The target was ribonuclease P/MRP protein subunit POP5 from Hanseniaspora, possibly a single domain of it: MVRLKNRYILFEILYPPTGETLSENIILQHRHQKNNEKLNITSKMIVYELKKMIRIYLGDQGLAKANIMLQMKYFNSTTSMGILKCSFDFYKIVILGLSMIQQLSTGGDNGSFIKGMFINVLKLSATIKKVEEFGIERNKKLIKRINFAQRKNNNLNIDFESVDKSIIIQIF

The starting binder was a nanobody: EVQLVESGGGVVQPGGSLRLSCVASRIIDDERFIAWYRQTPGNQRDWLATILDDDEIIYADSVKGRFTVSRDNAKNTVYLQMNSLRPEDTALYYCRDLLRNYWGQGTLVTVSS

Structure prediction before any mutation:
Amino acid sequence: MVRLKNRYILFEILYPPTGETLSENIILQHRHQKNNEKLNITSKMIVYELKKMIRIYLGDQGLAKANIMLQMKYFNSTTSMGILKCSFDFYKIVILGLSMIQQLSTGGDNGSFIKGMFINVLKLSATIKKVEEFGIERNKKLIKRINFAQRKNNNLNIDFESVDKSIIIQIF
Amino acid sequence: EVQLVESGGGVVQPGGSLRLSCVASRIIDDERFIAWYRQTPGNQRDWLATILDDDEIIYADSVKGRFTVSRDNAKNTVYLQMNSLRPEDTALYYCRDLLRNYWGQGTLVTVSS
């Protein structure tokens, strides 16, 4: 009996900076609201677009390969960070697909999109514990930078300080 | 630390050709996933092509048949050969290491009479 090997991909969603200063842009690039309702980004939207990009450029065979063991293990819309599980043999296809994402369908029948973003791969590991540890440390540093930038940019009404630190630090 | 440096940009007439280079600052022996993007002012970066570490190459439909990617492992370099250039190909061109999220600084391509 052959044991299938896997990979874990830690990623984040980034938006184009539109501010005038570096501190504004740190906030704006990470402006995932404290609830899903403002942007309404879900793990299903990400997986749908990922599979769509893979199918368009790699066909049904590429999609079938990428789909082996493919699972969103974690996604937090507040931090816009997620962890994808995929097979060791085909994780490169998944990373390629993530690199092609430039919009997300908002779902339903209306056909609207969230545009102007890209997926940034932060860490790849054979164990989920390593990507969790990396994500927690990154989130601690990011929250400090956002809080400092928020104090300098009082006119930016982005509520990152109400985010529960235990939720952000504990990705699971 | 690995840096990526693009070069080979310049001014060329419509129908012309250019070859861009993407050089890594040191040899990366495993898993070199290099993608090319381009960006025009006010727009997001558009993916163009990716070369995998087994030399399989995937092209965006917008450039398939006109652009070709190749790699010279001895020089740690990935190339983008651009043929039949059009004015709409005018952009800042970037390479990116997809696995380590390294970007180059970009090289400007201008296609105009």
């Amino acid at each position: 009996m052959v044991r299938l090997k896997n990979r874990y991909i830690l990623f984040e969603i980034l938006y184009p900076p539109t501010g005038e200063t570096l501190s504004e842009n740190i906030i704006l690039q990470h402006r995932h609201q404290k609830n899903n309702e403002k942007l309404n980004i879900t793990s299903k939207m990400i997986v749908y677009e990922l599979k769509k990009m893979i199918r368009i450029y790699l066909g049904d065979q590429g999609l079938a390969k990428a789909n082996i063991m493919l699972q969103m293990k974690y996604f937090n819309s507040t931090t816009s960070m997620g962890i994808l599980k995929c097979s060791f043999d085909f994780y490169k296809i998944v990373i390629l697909g993530l690199s092609m994402i430039q919009q997300l369908s908002t779902g339903g029948d209306n056909g609207s999109f969230i545009k102007g973003m890209f997926i940034n791969v932060l860490k790849l590991s054979a164990t989920i514990k390593k990507v969790e540890e990396f994500g927690i440390e990154r989130n601690k540093k990011l929250i400090k930078r956002i809080n400092f930038a928020q104090r300098k940019n009082n006119n930016l009404n982005i509520d990152f300080e109400s985010v529960d630190k235990s939720i952000i630090i504990q990705i699971f | 630390e690995v840096q990526l440096v693009e070069s080979g940009g310049g001014v060329v007439q419509p129908g012309g050709s250019l070859r861009l280079s993407c050089v890594a600052s040191r040899i990366i022996d495993d898993e070199r996933f290099i993608a090319w993007y381009r960006q025009t002012p006010g727009n997001q970066r558009d993916w163009l092509a990716t070369i995998l570490d087994d030399d399989e190459i995937i092209y965006a439909d917008s450039v398939k048949g006109r652009f070709t990617v190749s790699r010279d492992n001895a020089k740690n370099t990935v190339y983008l050969q651009m043929n039949s250039l059009r004015p709409e190909d005018t952009a800042l061109y970037y390479c990116r290491d997809l696995l380590r999220n390294y970007w180059g600084q970009g090289t400007l391509v201008t296609v105009s009479s």

The site centred on a target helix bearing Tyr91, Lys92, Ile95, Leu96, Ser99 and Met100, flanked by helical Tyr57 and Leu58 and by strand residues between Phe118 and Leu122. The nanobody initially engaged it through all three CDRs and part of its framework. Both chains were numbered sequentially, without an antibody numbering scheme. All structures and effects were computed rather than measured, each outcome coming from a comparison of predicted interfaces.

## Mutant 1: D29S

The CDR1 replacement D29S left predicted binding essentially unchanged and was not kept. Neither aspartate nor serine made a consistent contact with the target, suggesting that this charge mattered little.

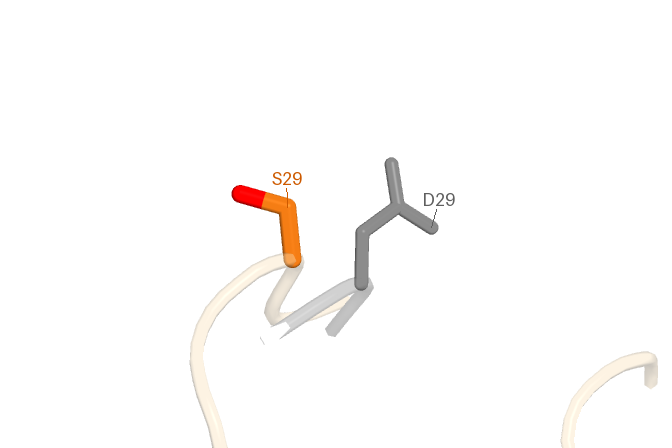
D29S, with the old side chain gray and the new one orange; target residues, blue in other close-ups, are too distant to appear. Dashes in these pictures mark polar contacts in a single prediction; only those that persist from model to model count as bonds in the text.

## Mutant 2: E31W and L99A

Combining E31W in CDR1 with L99A in CDR3 was predicted to impair binding severely, so the starting design stood. Binder Glu31 had hydrogen-bonded to target Tyr91, and binder Leu99 had rested against target Ile95. The mutant could not be placed reliably, leaving the responsibility of each replacement unresolved.

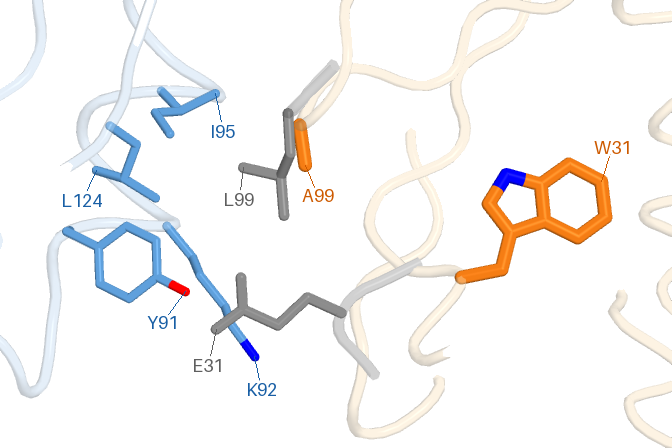
E31W and L99A laid onto the earlier pose, with target Tyr91, Lys92, Ile95 and Leu124.

## Mutant 3: I58V and R96P

I58V in CDR2 and R96P in CDR3 together came out ahead in the prediction, giving the best design so far. The smaller Val58 retained contact with target Leu58 but not Leu96, while proline gave up the arginine's hydrogen bond to the backbone of target Ile119. The binder shifted, and its Glu31 gained a salt bridge to target Lys92. This repositioning may have outweighed the losses, although neither replacement could be credited alone.

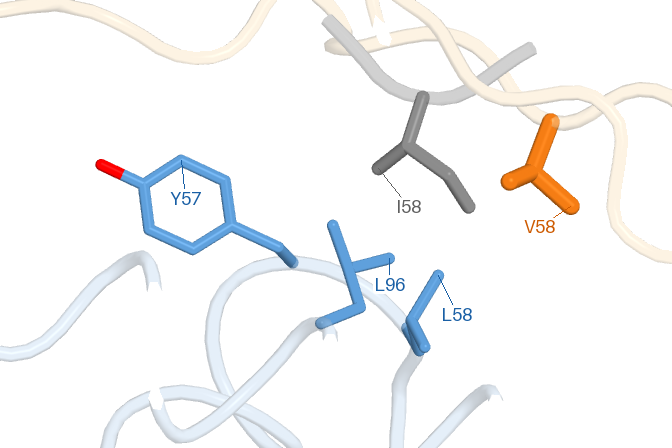
I58V beside target Tyr57, Leu58 and Leu96.

## Mutant 4: P96W

P96W was expected to enhance affinity further and was carried forward. Where proline had lacked a stable partner, tryptophan lay against target Phe118, plausibly because its large aromatic ring could reach that hydrophobic side chain. Binder Arg45 also met this phenylalanine, and binder Asp53 gained a salt bridge to target Lys92, although the hydrogen bond between binder Tyr37 and target Ser99 was among the contacts lost.

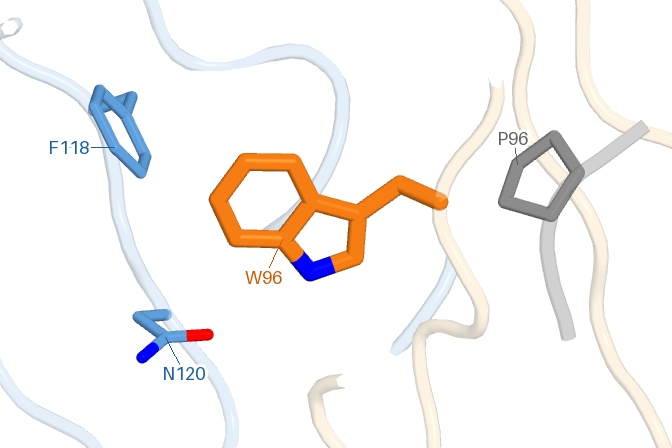
P96W with target Phe118 and Asn120.

## Mutant 5: L99M and N101H

With L99M and N101H in CDR3, predicted binding was reduced, and the pair was discarded. Position 99 exchanged a marginal contact with target Ile95 for another with Leu124. Binder Asn101 had hydrogen-bonded to target Asn120, whereas histidine only grazed Asn120, Leu122 and Arg138. Losing that bond may have contributed, but the replacements were not separated.

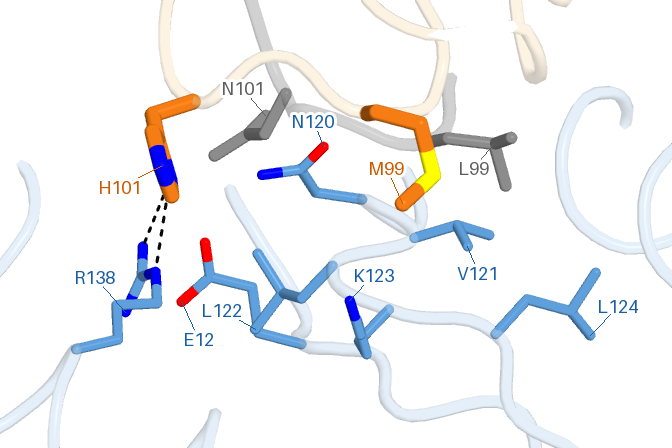
L99M and N101H near target Asn120, Leu122, Leu124 and Arg138, with the old binder laid onto the new pose.

## Mutant 6: F33M

F33M in CDR1 was predicted to improve binding and joined the best design so far. Phenylalanine had contacted target Lys92 and Ile95; methionine kept the lysine and reached Leu96 instead. Its flexible, unbranched chain may have followed the helix surface better. Meanwhile, binder Asn101 moved its hydrogen bond from target Asn120 to the backbone of Val121, and binder Trp96 lost contact with target Phe118.

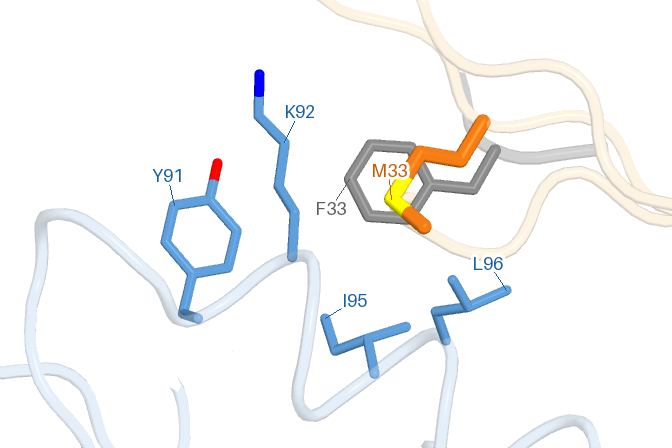
F33M beside target Tyr91, Lys92, Ile95 and Leu96.

## Mutant 7: L98P

The CDR3 replacement L98P came out far behind in the prediction and was dropped. Leucine had rested on target Ser99, whereas proline met Ile95. Binder Met33 lost target Leu96, and binder Asn101 lost its bond to target Val121, suggesting that the constrained proline backbone disturbed how the loop seated the nanobody.

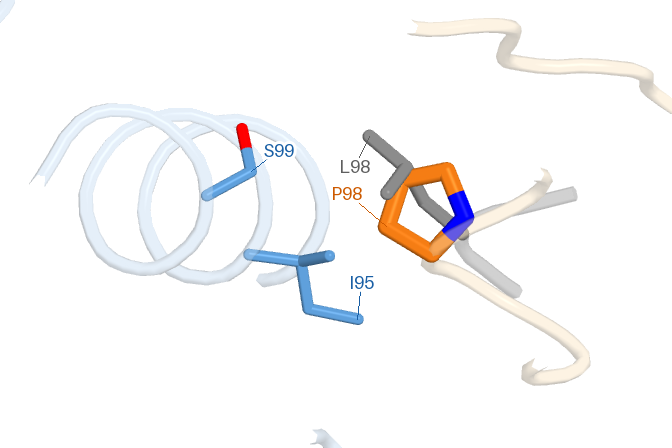
L98P with target Ile95 and Ser99.

## Mutant 8: D30R, E31Q and Y59I

D30R and E31Q in CDR1, together with Y59I in CDR2, improved predicted binding, and all were retained. Their own contacts did not explain this. Position 30 remained unengaged, position 59 still only brushed target Tyr57, and Gln31 surrendered the glutamate's interactions with target Tyr91 and Lys92. The benefit may have been indirect, since binder Arg45 gained packing against target Pro16, binder Asp53 against target Lys92, and the backbone of binder Asp61 hydrogen-bonded to target Tyr57.

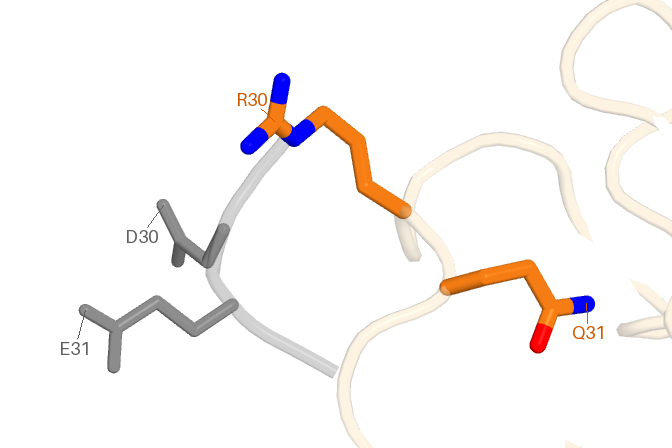
D30R and E31Q, with the old binder laid onto the new pose and no target residue near enough to draw.

## Mutant 9: L98I

L98I was expected to reduce affinity relative to this new best design and was rejected. Isoleucine preserved the contact with target Ser99 and added Ile95, but binder Met33 and Arg45 lost target Leu96 and Pro16, respectively. Branching nearer the backbone may have bought a local contact at the expense of the wider fit.

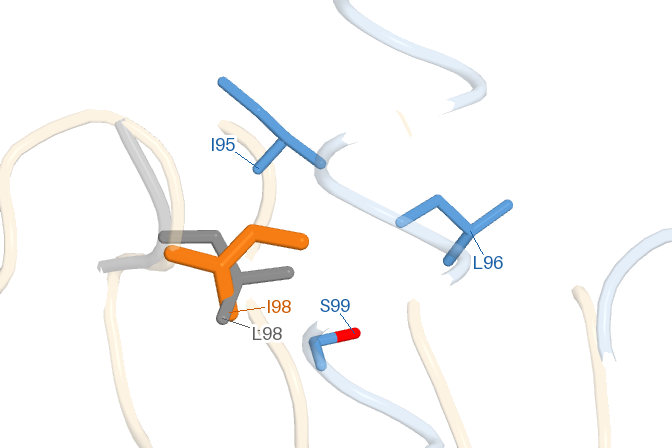
L98I beside target Ile95, Leu96 and Ser99.

## Mutant 10: M33L

M33L came out behind in the prediction, so methionine stayed. Leucine still touched target Lys92 but missed Leu96, and the binder's framework lost packing against target Pro16 and Thr18. Hydrophobicity alone appeared insufficient without methionine's reach and flexibility.

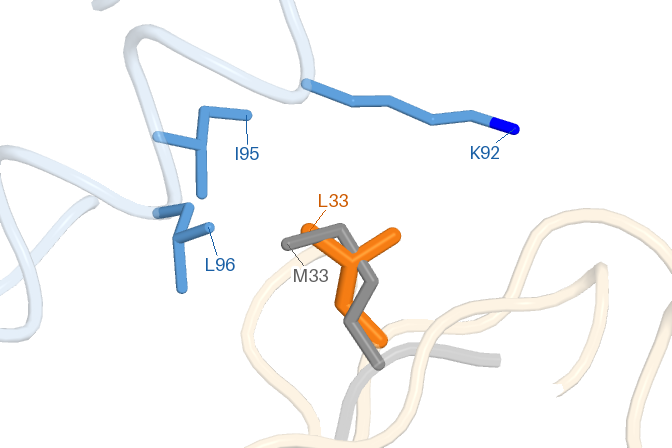
M33L with target Lys92, Ile95 and Leu96.

## Mutant 11: D53Y and L98I

Pairing D53Y in CDR2 with L98I greatly reduced predicted binding, and neither was kept. No dependable arrangement of the complex emerged. Because L98I alone had been less damaging, tyrosine probably added to the loss, being bulky and unable to reproduce the aspartate's salt bridge to target Lys92.

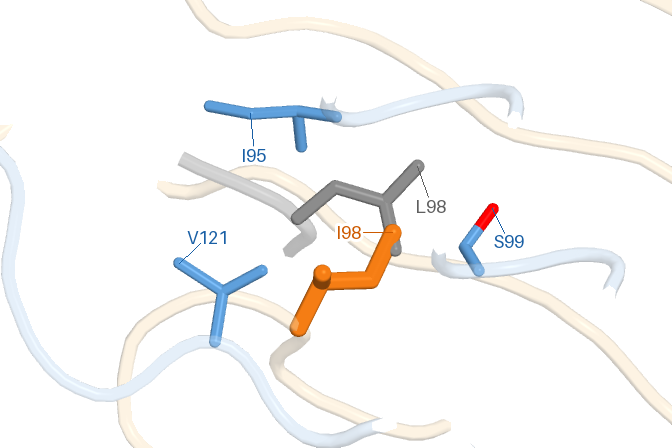
L98I in the double mutant, with target Ile95, Ser99 and Val121.

## Mutant 12: D53E

D53E made no appreciable difference to predicted binding, and aspartate remained. Both acids lay against target Lys92 and formed a salt bridge with it, suggesting that extra length was tolerated when the charge was preserved.

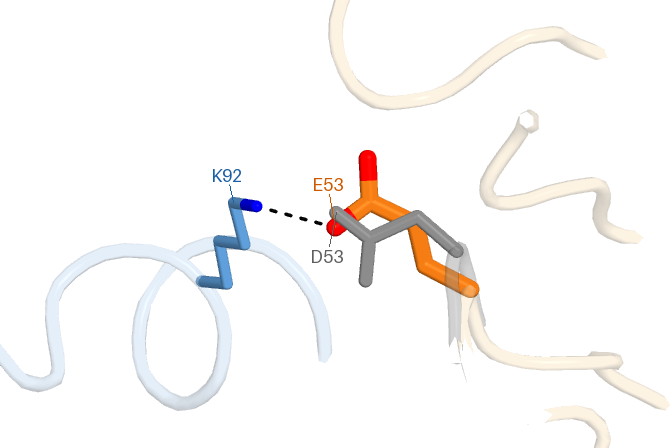
D53E beside target Lys92.

## Mutant 13: M33Y and L99W

M33Y with L99W was predicted to impair binding sharply and was set aside. Binder position 33 exchanged target Lys92 and Leu96 for Ile95, while position 99 left target Lys92 for Val121 and Leu122. The nanobody moved, losing framework contacts with target Thr18 and Phe118 while forming others. Either bulky ring could have driven this rearrangement.

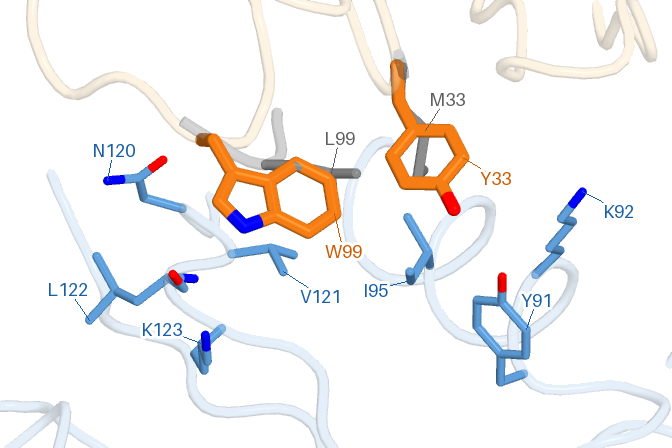
M33Y and L99W near target Lys92, Ile95, Val121 and Leu122, with the old binder laid onto the new pose.

## Mutant 14: L99G

L99G fell far behind the best design so far in the prediction and was not adopted. Leucine's packing against target Lys92 gave way to a hydrogen bond between the backbones of glycine and target Val121. The binder shifted, and its Met33, Asn43 and Arg45 lost packing contacts. The leucine side chain had probably helped hold CDR3 against the helix.

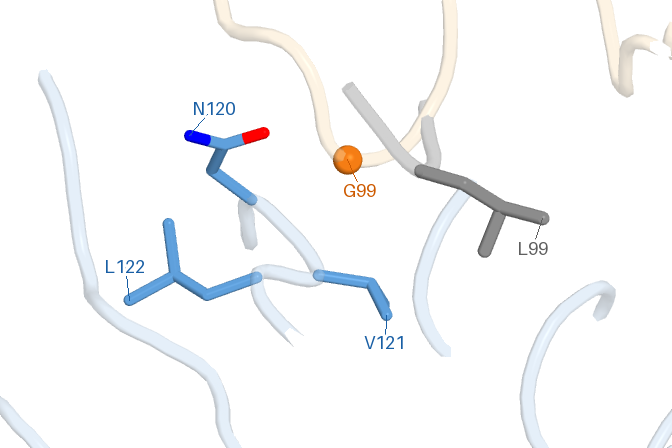
L99G near target Asn120, Val121 and Leu122, with the old binder laid onto the new pose.

## Mutant 15: N101D

N101D was expected to reduce affinity, so asparagine was retained. Aspartate lost the bond to the backbone of target Val121, instead hydrogen-bonding to Asn120, touching Leu122 and forming a salt bridge with Arg138. It also approached the negatively charged target Glu12. That repulsion, and the loss of packing between binder Met33 and target Leu96, may have outweighed the gains.

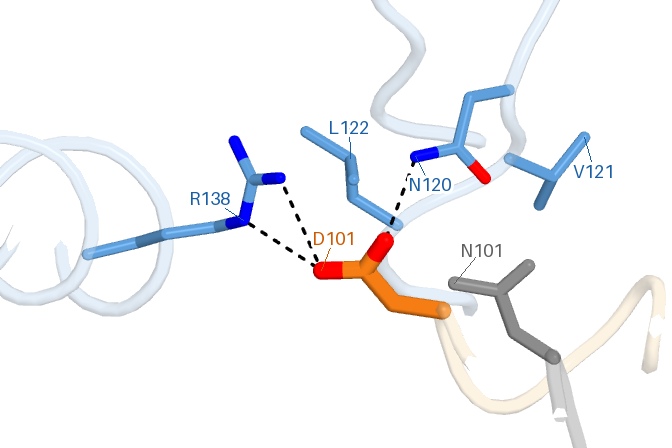
N101D with target Asn120, Val121, Leu122 and Arg138.

## The resulting design

The best design overall was mutant 8, which carried D30R, E31Q, F33M, I58V, Y59I and R96W and came out far ahead of the start, with a confidently predicted interface: EVQLVESGGGVVQPGGSLRLSCVASRIIDRQRMIAWYRQTPGNQRDWLATILDDDEIVIADSVKGRFTVSRDNAKNTVYLQMNSLRPEDTALYYCWDLLRNYWGQGTLVTVSS

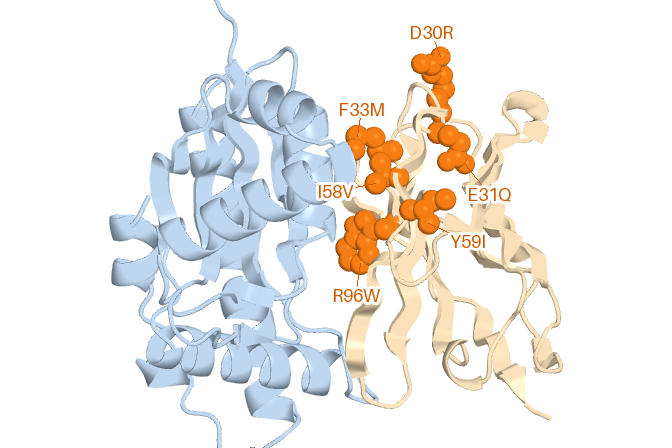
The final complex, with the target pale blue, the binder pale orange and side chains differing from the start as orange spheres.

Against the target helix, the predictions favored a flexible methionine at binder position 33 spanning target Lys92 and Leu96, an acid of either length at 53 pairing with Lys92, and leucines at 98 and 99 resting on target Ser99 and Lys92, respectively. Along the target strand, they favored tryptophan at binder position 96, again touching target Phe118 in the final model, and neutral asparagine at 101, bonded to the backbone of target Val121. Framework Tyr37, Arg45, Trp47 and Asp61 extended the interface, although their replacement was never tested.

The predictions disfavored leucine at binder position 33, proline or isoleucine at 98, glycine at 99 and aspartate at 101. Evidence against tyrosine at 33 or 53 and tryptophan at 31 or 99 came only from combined replacements. Overall, they favored preserving the fit across the helix, since new local contacts repeatedly failed to compensate when binder Met33 parted from target Leu96.